The starting design is a helical minibinder of 76 residues directed against calpain 13 from Catarrhini. It lays its first two helices against a largely helical face of the target. All structures and binding effects described here are computed, and none has been measured in the laboratory.

Target sequence: MGSSHHHHHHSSGLVPRGSDIDATQLQGLLNQELLTGPPGDMFSLDECRSLVALMELKVNGRLDQEEFARLWKRLVHYQHVFQKVQTSPGVLLSSDLWKAIENTDFLRGIFISRELLHLVTLRYSDSVGRVSFPSLVCFLMRLEAMAKTFRNLSKDGKGLYLTEMEWMSLVMYN

Starting binder: MDEERKEILKLLAMVLFEMLFEAKEEYKHEKDKEDAKRTKEYIEFLKRLIKRIEKRLGDDADDEEYKKYKSYFAKN

Here is the predicted structure of the unmutated complex.
Amino acid sequence: MGSSHHHHHHSSGLVPRGSDIDATQLQGLLNQELLTGPPGDMFSLDECRSLVALMELKVNGRLDQEEFARLWKRLVHYQHVFQKVQTSPGVLLSSDLWKAIENTDFLRGIFISRELLHLVTLRYSDSVGRVSFPSLVCFLMRLEAMAKTFRNLSKDGKGLYLTEMEWMSLVMYN
Amino acid sequence: MDEERKEILKLLAMVLFEMLFEAKEEYKHEKDKEDAKRTKEYIEFLKRLIKRIEKRLGDDADDEEYKKYKSYFAKN
């Protein structure tokens, strides 16, 4: 317990809000503030639950101010990435998903095999070969989280051991 | 707009002020022309988001604590 006190940063000057936000509140904010396009660009409640789960540190289905700031920075960056790599406004082709990965600063240093890229393209593309902004966000966020969790838990970078319950918790919650 | 929504919107904008400050600092020292163009586009994108949020806040953007935070990151 050598350092239970952490350094302060400028965001610590924010007024305490008294409440965390949950996935329902997040859904309203994202769909009203980040998306102005057709209904197909809207975040579902399930997608927002995944975003909360991937960013929270306390595992209570809610984001405090610090967790929210981490999520928000990523969302704003992903919106910029989408705009940069879209073929036309609101249209990201599944064939260009790799460009979105390359332009995402939070994924620097994370290797994506061709096989993994194929799988995620199938998982996150619609039937006409397009990736929605909410789908892109969920993909990029999950990719970062899974890769960094592996790096943090694996001692040699080649593998890690999980009990069945640890595995199920990781896969089912996120 | 209820009070909880107003506070959340202020938090969104406050995070953007920090990001905008950081992007402007990066832009000042960027020597590669393509990287500078990318950073400038990002700065303009952040400004547009802040304007959208402040339009939604209306008079709540006149909050003294909010304005103090905004001005802190606008300096330099």

The binder's first helix presents I8, L11, L12, V15, L16 and M19 to a surface that includes target L29, F68, W72 and V76. Its second helix reaches target H80 through Y42 and F45, and target E33 through R56. Each round is compared with the parent sequence, the best design up to that point.

## Round 1: L11→A + M19→D

L11→A + M19→D is predicted to bind more loosely than the parent sequence and is discarded. In the parent, L11 rests on target Q65 and F68, and M19 on K73 and V76. The variant has no reliable pose. Both replacements remove hydrophobic surface, a plausible cause, but their effects cannot be separated here.

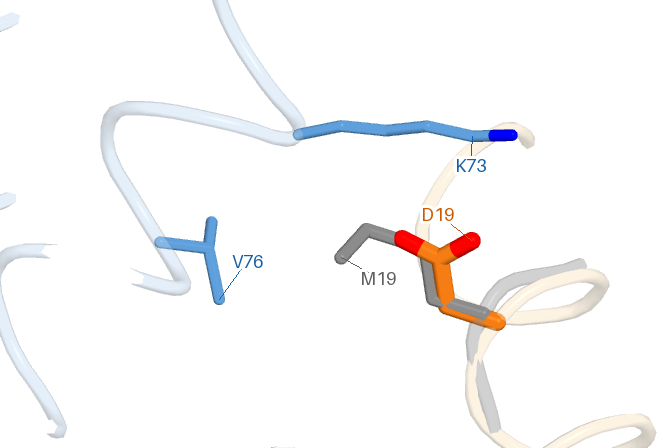
M19→D, overlaid on the parent's pose near target K73 and V76, with the old side chain gray, the new one orange and target residues blue. In every panel, a dashed line is a polar contact in that particular model; a bond that most other predictions lack is treated as absent in the text.

## Round 2: L12→V + Y69→A

With L12→V + Y69→A, the predicted hold is essentially unchanged, and the parent stays. Valine still meets target F68 and W72, although the backbone hydrogen bond to W72 disappears. In the third helix, A69 retains the tyrosine's contact with target L14, and binder I53 gains one with E33. Smaller side chains seem tolerable in this combination.

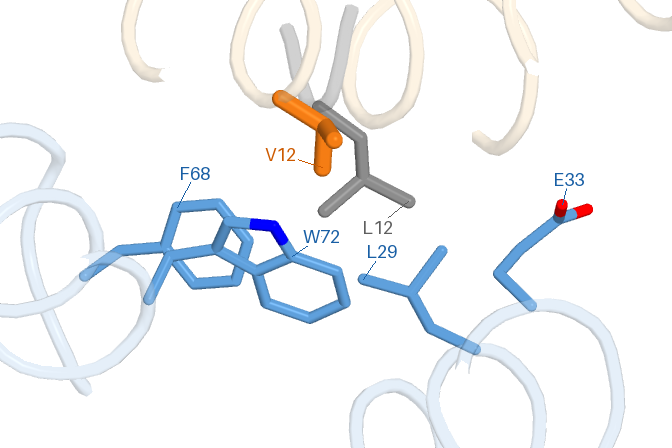
L12→V beside target L29, E33, F68 and W72.

## Round 3: E4→K + R38→D + E41→D

The E4→K + R38→D + E41→D variant is modelled to bind more tightly and becomes the parent sequence. Position 4 exchanges a hydrogen bond to target Q25 for one to the backbone of D20. R38 places a positive charge near target K84, whereas D38 forms a salt bridge with it. Position 41 only grazes H80 in either form. Turning repulsion into attraction is a likely contribution, though no replacement is isolated.

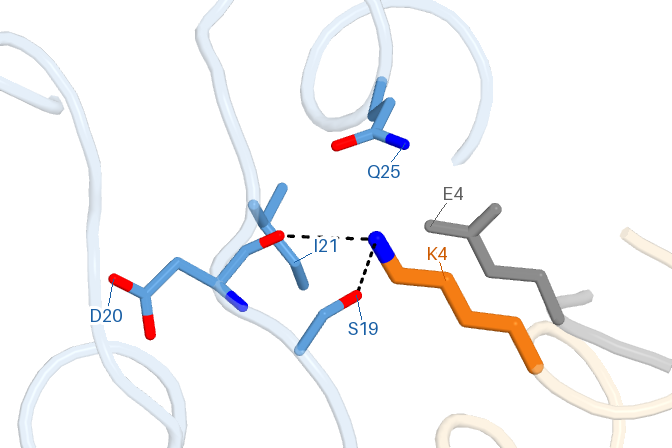
E4→K near target S19, D20, I21 and Q25.

## Round 4: R52→K

R52→K appears to leave predicted binding much as it is and is not retained. The arginine, in the second helix, donates a hydrogen bond to the backbone of target E33, while lysine finds no stable partner. That bond therefore seems dispensable.

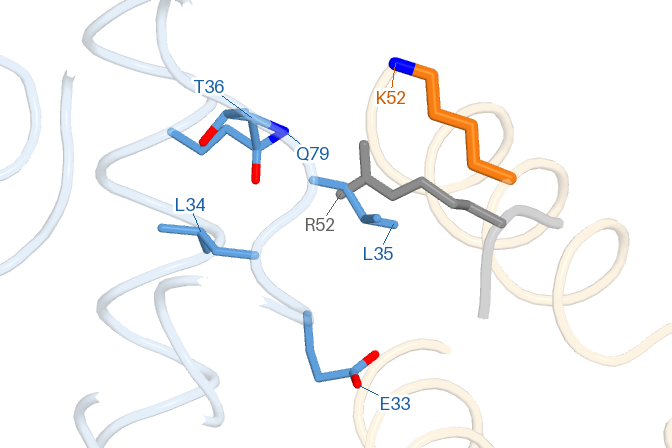
R52→K near target E33, L34, L35, T36 and Q79.

## Round 5: M14→R + L46→K

The next pair is M14→R + L46→K, and the resulting binder is predicted to be weaker, so the parent stands. Binder M14 only brushes target L14, as L46 does V76, and the variant cannot be placed with confidence. Such marginal contacts do not explain the loss. The new charges might instead disturb the binder's own packing.

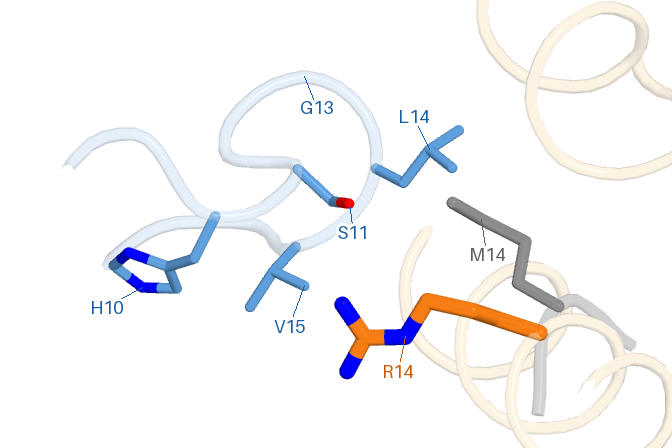
M14→R near target H10, S11, G13, L14 and V15.

## Round 6: R5→L

On making R5→L, the computed hold is neither tighter nor looser, and the parent is kept. Arginine hydrogen-bonds to target Q32 and forms a salt bridge with E33, whereas leucine simply lies against E33. Binder F45 also loses contact with Q83. Nonpolar packing may roughly compensate for the polar bonds.

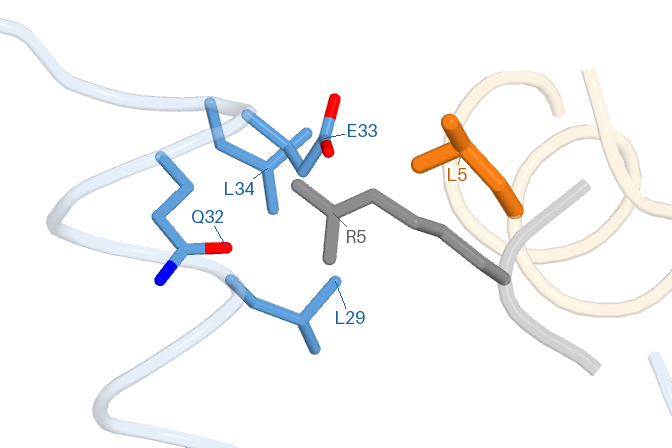
R5→L beside target L29, Q32, E33 and L34.

## Round 7: E18→R + F45→Y

The E18→R + F45→Y variant is predicted to bind far less tightly and is dropped. In the parent, E18 scarcely reaches target S11, while F45 sits against V76, Q79, H80 and Q83. No dependable pose emerges for the variant. An added hydroxyl could crowd that site, but the charge reversal at position 18 may also be responsible.

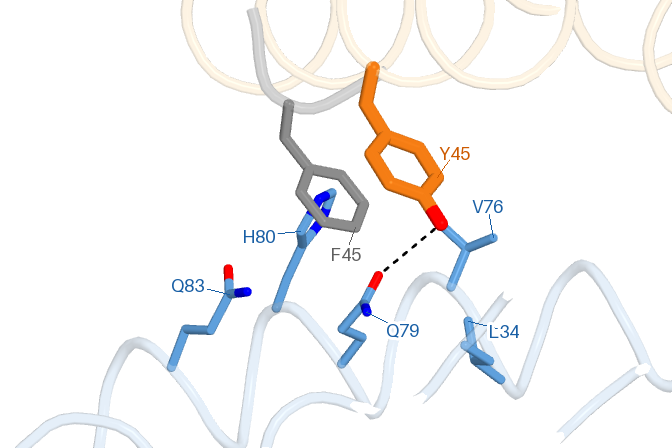
F45→Y among target L34, V76, Q79, H80 and Q83.

## Round 8: L9→K

L9→K seems to have little effect on predicted binding and is set aside. Leucine lies against target E33, but lysine only skims Q32 and E33. Binder L12 gains contacts with L29 and E33, while R5 loses its salt bridge. A positive charge near an acid evidently does not guarantee an ion pair.

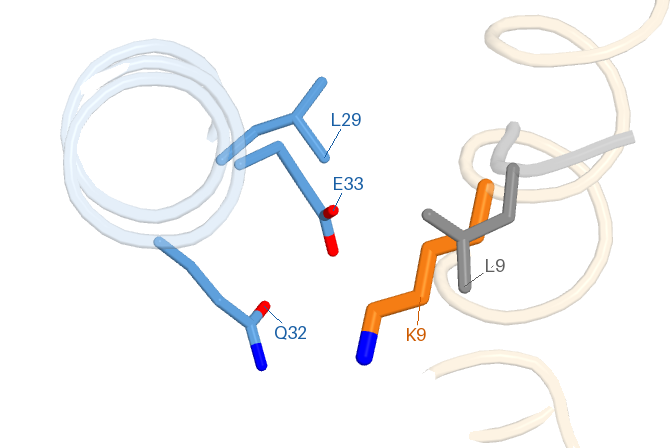
L9→K near target L29, Q32 and E33.

## Round 9: M19→D

Here M19→D is evaluated alone, giving a looser predicted binder that is not kept. Methionine covers target K73 and V76, and with aspartate the pose again becomes uncertain. Despite the nearby lysine, this site appears to prefer a nonpolar chain to a short acid. This replacement could thus account for round 1, leaving the effect of L11→A unknown.

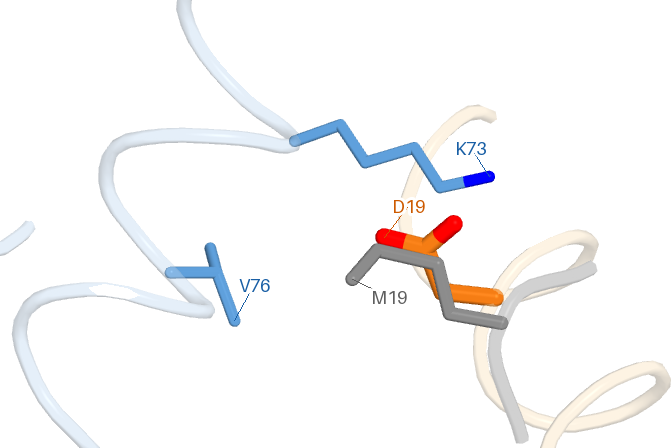
M19→D beside target K73 and V76.

## Round 10: E18→V + R56→K

Under E18→V + R56→K, the modelled grip stays about the same, as does the parent. Valine gives up the faint contact with target S11, lysine preserves the salt bridge to E33, and binder E22 gains one to K73. Either basic residue seems adequate at position 56.

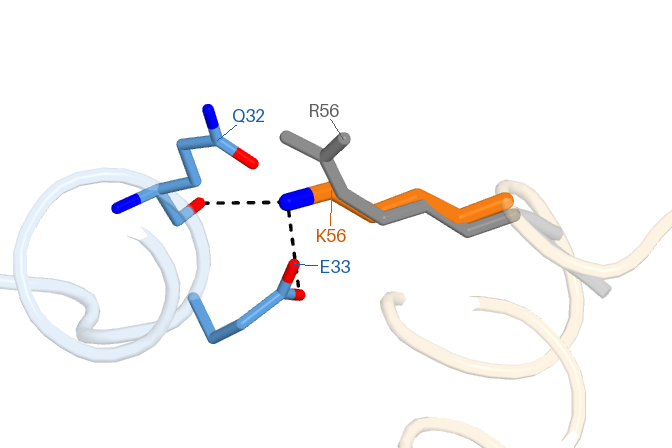
R56→K near target Q32 and E33.

## Round 11: D38→E

The D38→E variant is expected to bind about as tightly as the parent, which remains in place. Both acids pair with target K84, and binder L16 gains contact with W72 in the variant. Charge appears to matter more here than exact length.

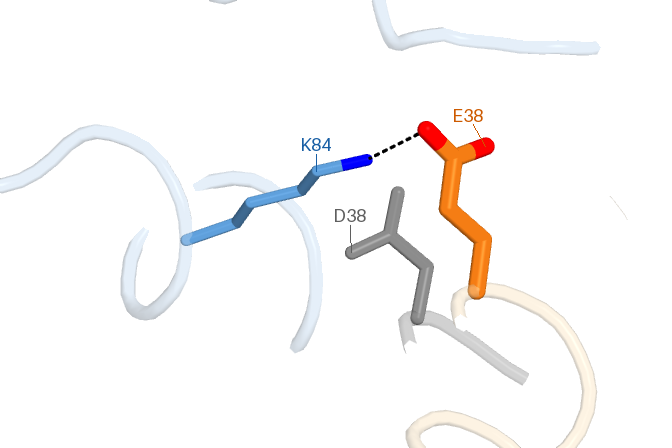
D38→E facing target K84.

## Round 12: L12→F

L12→F appears to impair binding in the model and is rejected. Phenylalanine keeps the leucine's contacts with target F68 and W72, including the backbone hydrogen bond. Binder R5 and E65 even gain contacts, with target L29 and L14 respectively. The contacts do not explain the decline, although a rigid ring may fit poorly here.

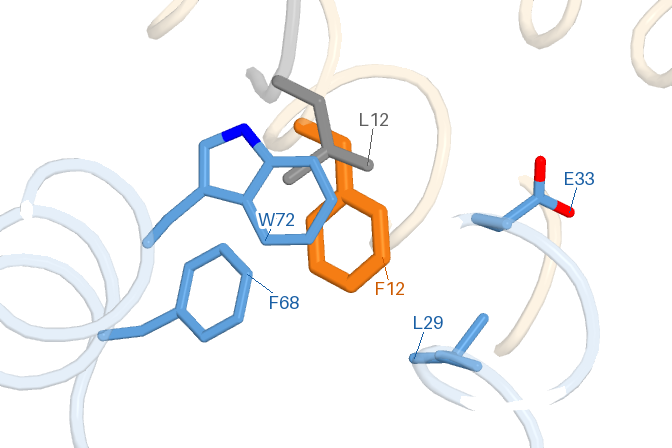
L12→F among target L29, E33, F68 and W72.

## Round 13: R5→Y + R56→K

The combination R5→Y + R56→K yields a tighter predicted binder and becomes the parent sequence. Tyrosine gives up the arginine's bond to target Q32 and salt bridge to E33, but packs against L29 and E33 and hydrogen-bonds to the latter. K56 keeps its salt bridge to E33, and both it and binder L12 now pack there too. Tyrosine may help by combining leucine's packing with a polar bond, but it is never tested alone.

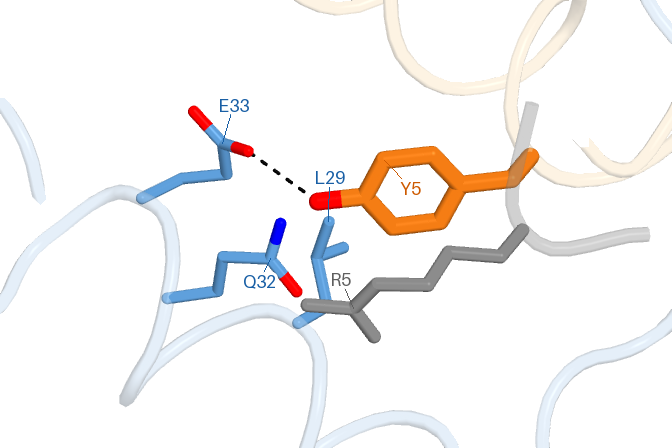
R5→Y beside target L29, Q32 and E33.

## Round 14: F45→L

With F45→L, the predicted hold is far tighter, and the replacement is carried forward. Leucine retains the ring's contacts with target Q79 and H80 but not V76. Elsewhere, binder L16 gains contact with W72, and D38 a hydrogen bond to H80. The smaller side chain may let the helices seat better, which would also fit the loss with the tyrosine-containing pair in round 7.

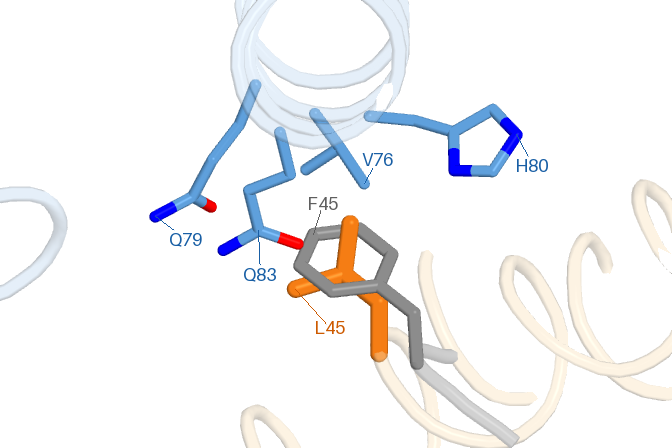
F45→L among target V76, Q79, H80 and Q83.

## Round 15: R48→N

The R48→N variant is computed to bind about as well as the parent and is not adopted. Arginine barely reaches target Q83, and asparagine makes no lasting contact. Binder K4 also loses a hydrogen bond to Q25. Position 48 appears peripheral.

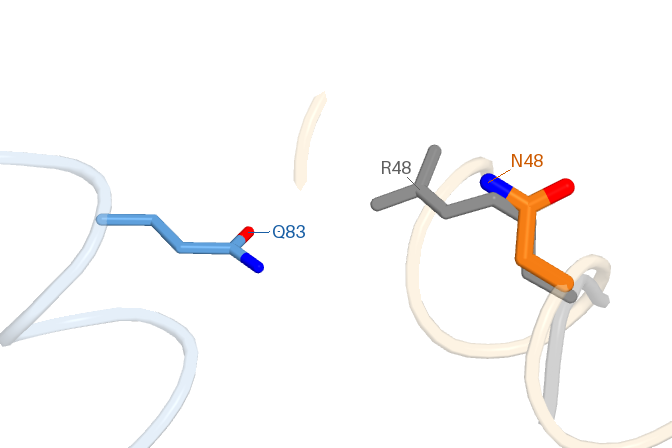
R48→N near target Q83.

## Round 16: D38→A + L46→V

D38→A + L46→V appears to weaken predicted binding severely, so the parent is retained. Alanine loses the salt bridge and packing with target K84 and the hydrogen bond to H80, which it now only grazes. Position 46 remains marginal to V76. Binder L45 gains contact with V76, but K4 loses its bonds to D20 and Q25, and L12 leaves E33. Removing the acid is the likelier cause, although valine could also destabilize the helix.

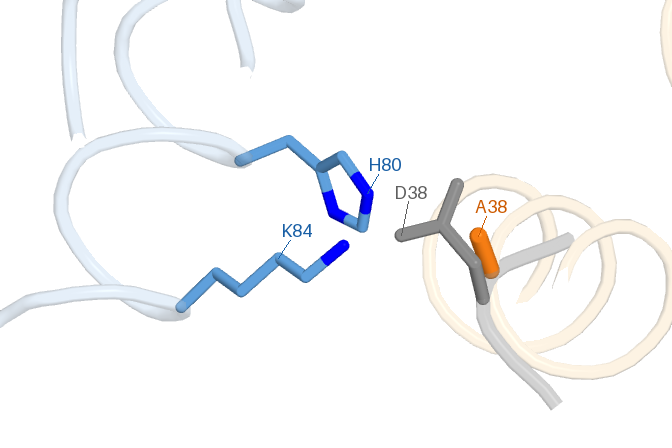
D38→A near target H80 and K84.

## Round 17: L12→M

When L12→M is evaluated, the resulting binder is predicted to be tighter and replaces the parent. Methionine keeps the contacts with target L29, E33, F68 and W72, along with the backbone hydrogen bond to W72. Binder M19 and Y42 now reach H77, with Y42 also hydrogen-bonding to it. A flexible, unbranched chain may adapt to this site better than leucine, valine or phenylalanine.

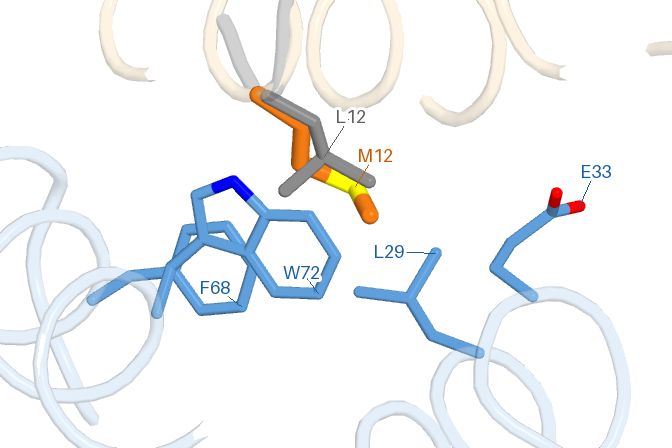
L12→M among target L29, E33, F68 and W72.

## The final design and the target's preferences

The best design overall carries E4→K + R5→Y + L12→M + R38→D + E41→D + F45→L + R56→K. It is predicted to bind far more tightly than the starting design, with a confidently modelled interface.

Final binder: MDEKYKEILKLMAMVLFEMLFEAKEEYKHEKDKEDAKDTKDYIELLKRLIKRIEKKLGDDADDEEYKKYKSYFAKN

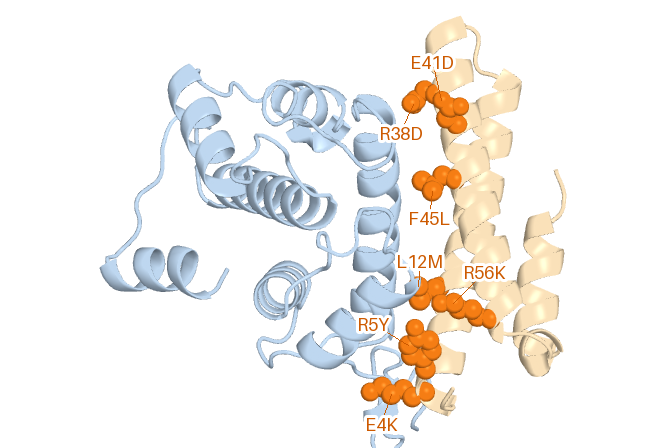
The final complex, with the target pale blue, the binder pale orange and side chains that differ from the start shown as orange spheres.

The predictions favor a nonpolar face on the first helix, where binder I8, L11, M12, V15, L16 and M19 cover target L29, F68, W72, V76 and their neighbors. Position 12 does best with flexible methionine, and position 19 prefers methionine to aspartate. On the second helix, leucine is strongly favored over phenylalanine at position 45, against target Q79 and H80.

Around this core, the favored designs place an acid at position 38 opposite target K84, a basic residue at 56 opposite E33, tyrosine at 5 against L29 and E33, and lysine at 4 near D20 and Q25. Positions 9, 48 and 52 tolerate the replacements tried.

The predictions argue against aromatic rings at positions 12 and 45 and aspartate at 19. Removing the acid at 38 and introducing positive charges at 14, 18 or 46 also warrant caution, although that evidence comes only from paired replacements.